The starting design is an 84-residue minibinder with three helices, set against an AefR-like transcriptional repressor domain protein from Acinetobacter baumannii.

Target sequence: MNLQQSKVHSPYSFFNASHTRLQNQLVEFFQKAAQLGFIQADDPLYQTELLLTLLLGVRHHKVLLRIIPVPNAQEIDRFIRDAIDLFLLRYRH

Starting binder: MSEEKVYTVLLTVSAIQTLIILFASADEGAEEVAKKLSKAKKKLLREVAEEIDEDAEELLELVEENFEEVTEELEKQAKKKKKK

The predicted pose of the binder on its target:
Amino acid sequence: MNLQQSKVHSPYSFFNASHTRLQNQLVEFFQKAAQLGFIQADDPLYQTELLLTLLLGVRHHKVLLRIIPVPNAQEIDRFIRDAIDLFLLRYRH
Amino acid sequence: MSEEKVYTVLLTVSAIQTLIILFASADEGAEEVAKKLSKAKKKLLREVAEEIDEDAEELLELVEENFEEVTEELEKQAKKKKKK
């Protein structure tokens, strides 16, 4: 079985070794934030995956497939704001 | 700044760090986006640092430690690209 092909097919194919460390950073962030009472507690891995899905979604997958170009800074700023707003709508107290 | 706004900024910074890594690894032209994101991140951290309270300080420390790791990774990737 070619693991590289299965990773390209997954919506989380951008989680290679260096991106796995970044995922773990978000897991730690959500664990601490819930402990301090800043957000509702939940599975921090699920929270991480949700945030990354909101940030990246189908649009990032299209970038990897070269269907659309890398977004510009203004588009990314909007994606970040929307993702954070939606995440916190679910997880703020 | 309210406590809720402080968490929002720290979460936003964490999201920016994710995107910086992804764009620094990407195709031509994405490096400029990564640089602009890095500037935006530093500005947000400066603004929060003046208003952060003791409760949020642990989160700030975690975010700053993670940023150092991200920066080291970006420098390693840049060296690989320059050799090509």

Binder helix 1 lies along a hydrophobic surface, with L11 among target F29, F30, I84, F87 and L88. Helix 2 touches target I76, and helix 3 runs from target F38 past F29 to S18. All structures and binding outcomes here are computed, not measured. Each mutant is made from and compared with the best design so far, the reference. Edits always name binder residues.

## Mutant 1

Y7F, N66Q and E73A change residues resting against target F38, Q25 and S18, respectively. This variant is a keeper, predicted to bind far better, and becomes the reference. F7 nestles among target F29, A33, F38, I39 and L88, Q66 stays on target Q25, and A73 makes no lasting contact. Losing the hydroxyl plausibly suits this greasy pocket, though the edits share the credit.

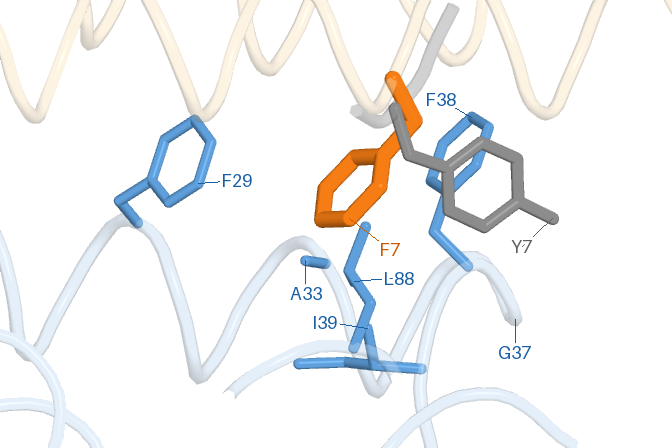
Y7F beside target F29, A33, F38, I39 and L88, with the old side chain gray, the new orange and target residues blue. Only one of the repeated predictions is pictured each time, with dashes for its possible hydrogen bonds; some don't hold up in repeat predictions, and the text doesn't count them.

## Mutant 2

F7L alters that pocket's occupant, I16R a residue grazing target I80, and D55E one against target L36 and F38. The predicted complex is greatly destabilized. R16 gains a salt bridge to target D77, but L7 misses target A33 and E55 only brushes target F38. Leucine probably fills the pocket less well than phenylalanine.

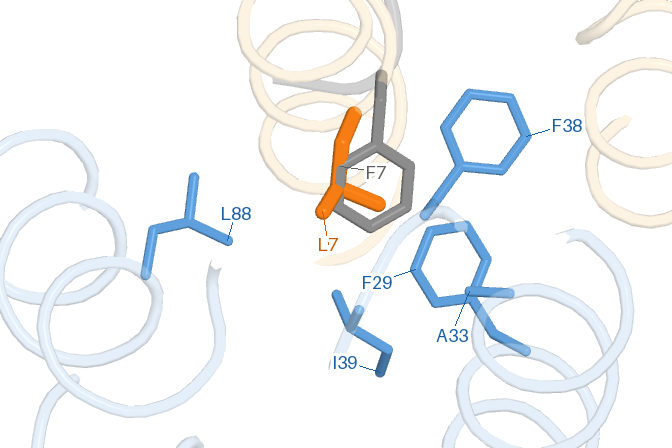
F7L with target F29, A33, F38, I39 and L88.

## Mutant 3

E3Q and L10V change residues skimming target F38 and F29, while L59Y replaces a leucine seated among target F29, K32, A33, L36 and F38. Predicted binding drops sharply. The binder shifts, and although V10 meets target F29, Y59 hardly reaches it. Tyrosine may be too bulky for the leucine's seat.

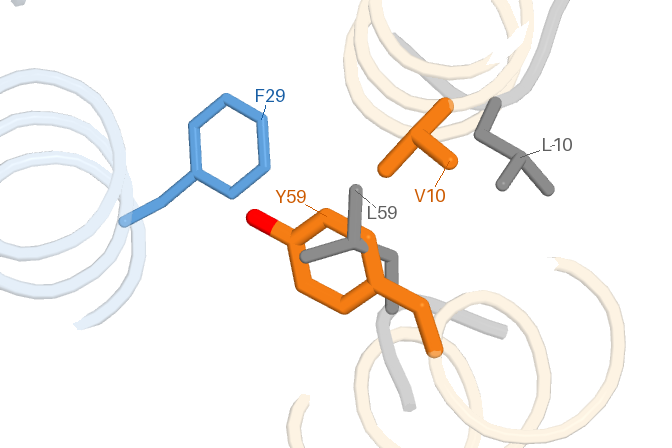
L59Y and L10V near target F29, with the reference laid onto the mutant's pose.

## Mutant 4

A15V enlarges a residue touching target L55. E65D shortens an acid near target E28, and E69D and E72L replace salt-bridge partners of target R21. This variant is dropped, with weaker predicted binding. V15 reaches target L51, L55, I80 and I84, but both bridges disappear, which may outweigh the added packing.

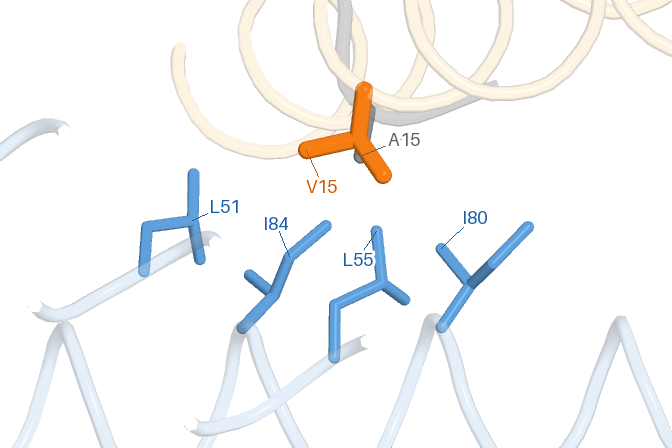
A15V among target L51, L55, I80 and I84.

## Mutant 5

E3K and D55W change residues beside target F38, with D55 also touching target L36. G29V replaces a loop glycine with no regular partner. The modelled complex is destabilized. K3 and W55 both meet target F38, and V29 grazes target R66 and V70. Binder L59 loses target F38, so the newcomers may simply displace existing packing.

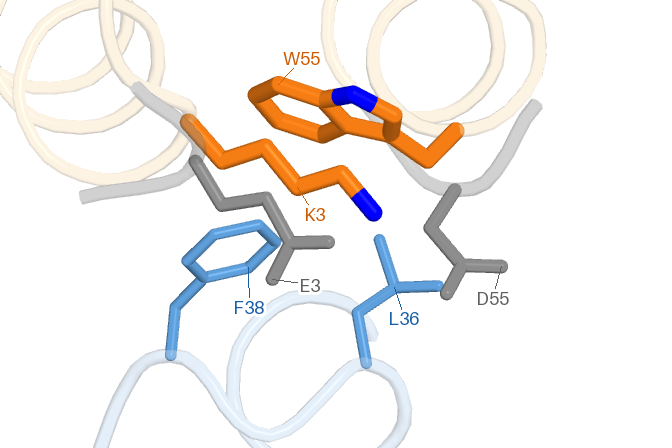
D55W and E3K near target L36 and F38.

## Mutant 6

L11K alters the leucine in the cluster around target F30 and F87, L19F the one against target L55 and I80, and Q66A the partner of target Q25. Expected binding falls steeply, and the binder cannot be placed reliably. Burying a lysine's charge among hydrophobic side chains is a likely cause.

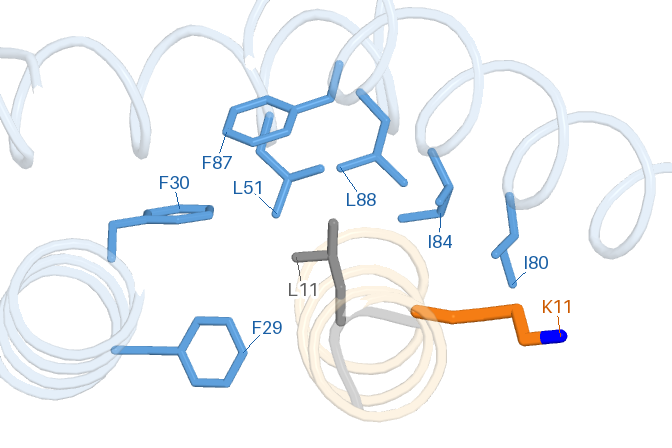
L11K laid onto the reference pose, among target F29, F30, I84, F87 and L88.

## Mutant 7

L11F puts a ring in the same cluster. A56E, L62E and E72D change residues that respectively graze target F38, lie against target E28, F29 and K32, and pair with target R21. The variant is discarded, predicted to bind far worse. F11 keeps the leucine's partners and adds target L51, but E56, E62 and D72 all lose touch. An acid at 62 probably suits neither target F29 nor the like-charged E28.

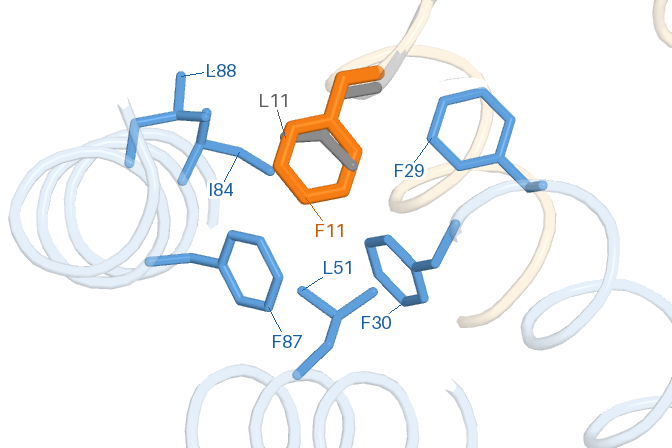
L11F with target F29, F30, L51, I84, F87 and L88.

## Mutant 8

L11F returns with L19R, beside target L55 and I80, E28R, at the edge of target V70, and E58N, which replaces a salt-bridge partner of target K32. The computed complex is severely destabilized, with no trustworthy placement. Arginine may be hard to accommodate at 19, and asparagine cannot form the bridge.

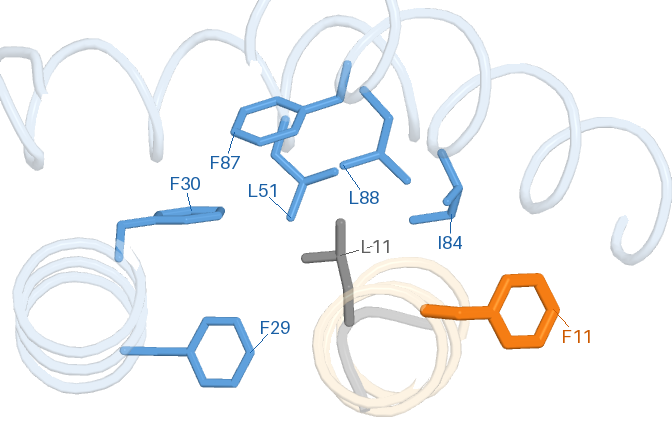
L11F laid onto the reference pose, near target F30, L51, I84 and F87.

## Mutant 9

L19K again changes the neighbor of target L55 and I80. A56L, L59F and L62K alter the helix 3 face covering target E28 to F38. Predicted binding goes far down, and the binder's position is uncertain. A ring at 59 and positive charges in place of two leucines are all plausible culprits.

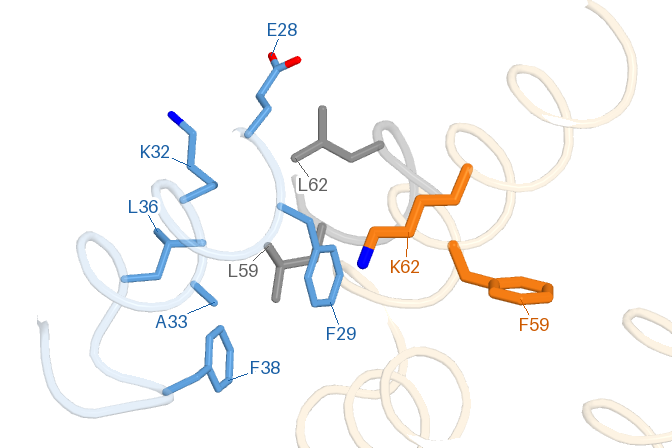
L59F and L62K laid onto the reference pose, beside target E28, F29, K32 and F38.

## Mutant 10

F7Y restores the hydroxyl near target F38, and L62E revisits the contact with target F29. I21L changes a residue grazing target L22, and V33I one touching target V70 and I76. This variant is rejected, with far weaker predicted binding and no dependable pose. The result fits a preference for nonpolar side chains at 7 and 62, without isolating either.

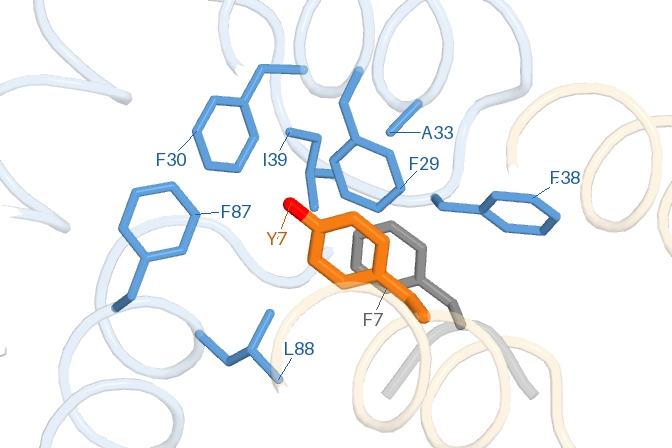
F7Y with target F29, A33, F38, I39 and L88.

## Mutant 11

L11F, in the cluster around target F30, now comes with E28L, at the fringe of target V70, and L37V, against target I76. The predicted complex is much less stable, and its arrangement is unresolved. Every mutant carrying F11 fares badly, suggesting crowding, although it never appears alone.

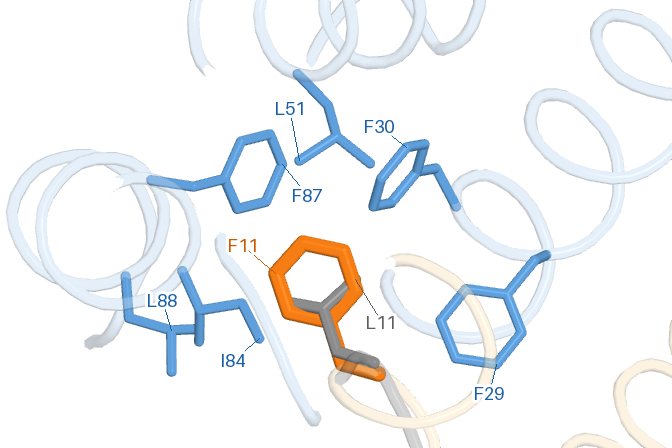
L11F among target F29, F30, I84, F87 and L88.

## Mutant 12

S14A changes a residue skimming target L26, F23Y one without a steady partner, and L59V the leucine between target F29 and F38. Modelled binding declines steeply. The binder moves, and Y23 hydrogen-bonds to target H60, but V59 loses contact and binder E58 loses its bridge to target K32. With rings also faring poorly at 59, the site seems to need leucine's particular shape.

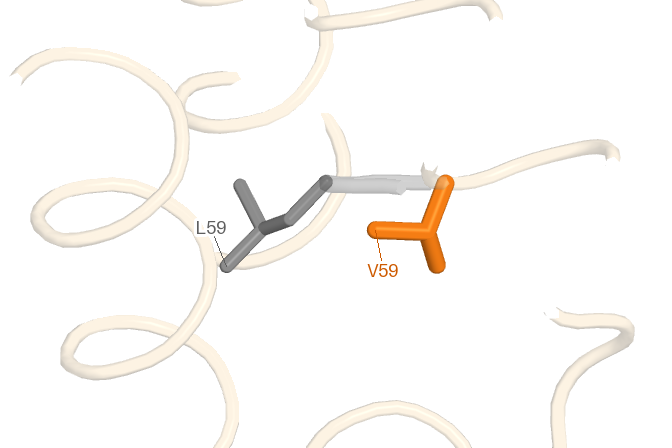
L59V with the reference laid onto the mutant's pose, and no target residue near enough to draw.

## Mutant 13

L19E replaces the leucine against target L55 and I80, and L22F the one against target L22 and L56. A26I changes a loop residue with no lasting contact, and K36E a neighbor of target A73. The variant is kept as the new reference, predicted to bind better.

E19 hydrogen-bonds to target H60 while lying along target I76 and I80. F22 sits among target F15, L56, H60 and L64, I26 brushes target V63, L64 and V70, and E36 stays by target A73. A polar partner for the histidine, with more packing around it, probably helps, though no edit is isolated.

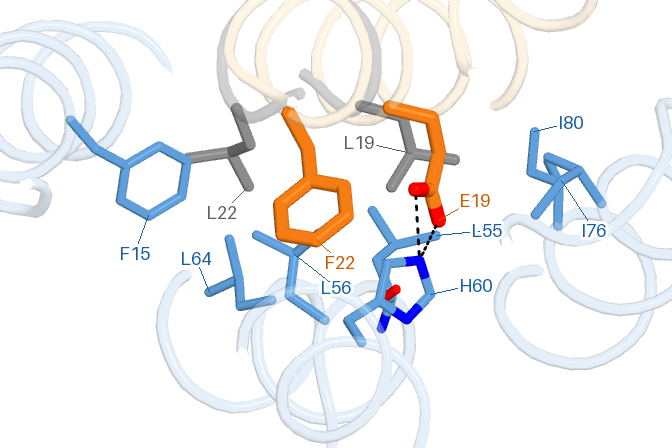
L22F and L19E with target F15, L56, H60, L64, I76 and I80.

## Mutant 14

E4Q replaces the salt-bridge partner of target R92, and E19Y the hydrogen-bond partner of target H60. L37V and V63A shrink residues on target I76 and F29. The computed complex is strongly destabilized. Q4 and Y19 hydrogen-bond instead to the backbone of target F38 and L55, V37 keeps its contact, and A63 loses its own. The new bonds apparently cannot repay these losses.

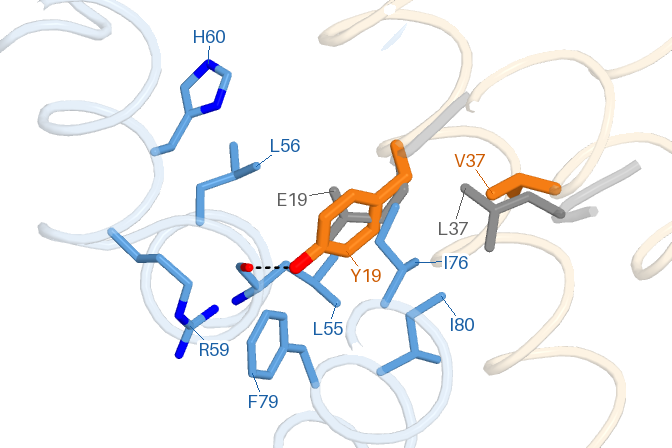
E19Y and L37V near target L55, H60, I76 and I80.

## Mutant 15

T12R changes a residue grazing target I80 and I84, D55Y one against target L36 and F38, and E69A a salt-bridge partner of target R21. Predicted binding is far lower. R12 pairs with target D77 but also approaches the positive target R81. Y55 loses target L36, and A69 touches target R21 without a bridge. Repulsion and lost pairing may both contribute.

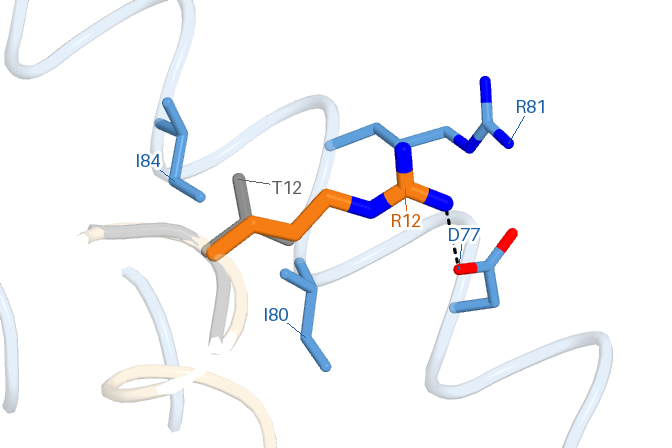
T12R with target D77, I80, R81 and I84.

## Mutant 16

E3D shortens a residue skimming target F38. E19P, D27Q and K76R change the partners of target H60, R66 and F14. This variant is set aside, expected to bind far worse. D3 still skims target F38, P19 retains only target I76, Q27 loses the salt bridge, and R76 approaches the like-charged target R21. Proline probably also distorts helix 1.

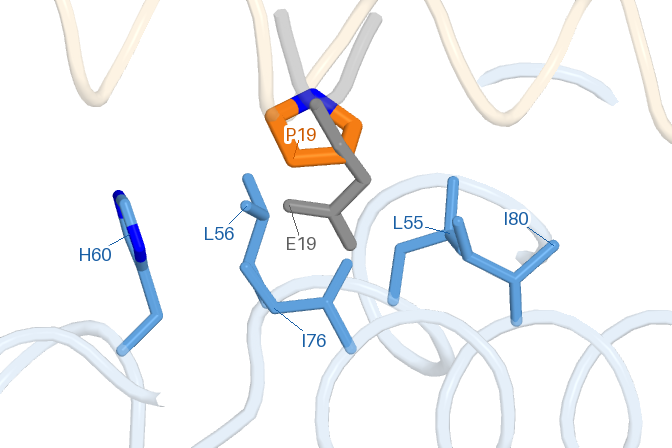
E19P near target L55, L56, H60, I76 and I80.

## What the target wants

The best design is mutant 13, which carries Y7F, L19E, L22F, A26I, K36E, N66Q and E73A. Its interface is confidently modelled, and it is predicted to bind far better than the start.

Final binder: MSEEKVFTVLLTVSAIQTEIIFFASIDEGAEEVAKELSKAKKKLLREVAEEIDEDAEELLELVEEQFEEVTEALEKQAKKKKKK

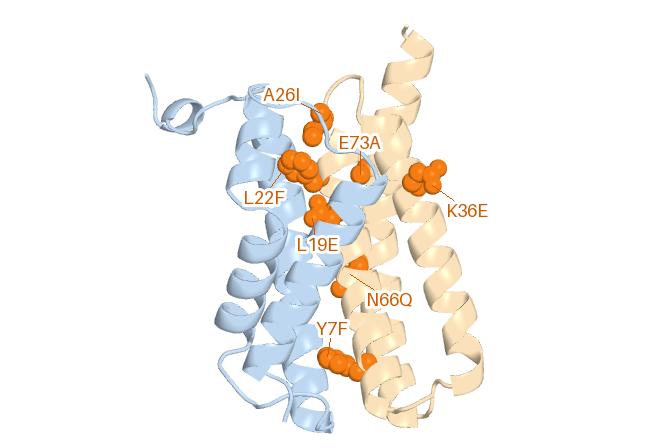
The final complex, with the target pale blue, the binder pale orange and side chains differing from the start as orange spheres.

Because edits always come in groups, preferences at single positions are inferences. The predictions favor a closely fitted hydrophobic core: binder F7 in the pocket by target F38, L11 against target F30 and F87, and L59, L62 and V63 over target F29. Near target H60, they favor a hydrogen-bonding glutamate at binder 19 beside phenylalanine at 22. Around the rim, they favor binder acids E4 for target R92, D27 for target R66, E58 for target K32, and E69 and E72 for target R21.

The changes to avoid are charge at binder 11 or 62, rings at 11 or 59, valine at 59, basic or aromatic residues or proline at 19, and shortening or neutralizing the bridging acids. Added contacts elsewhere do not appear to make up for disturbing these positions.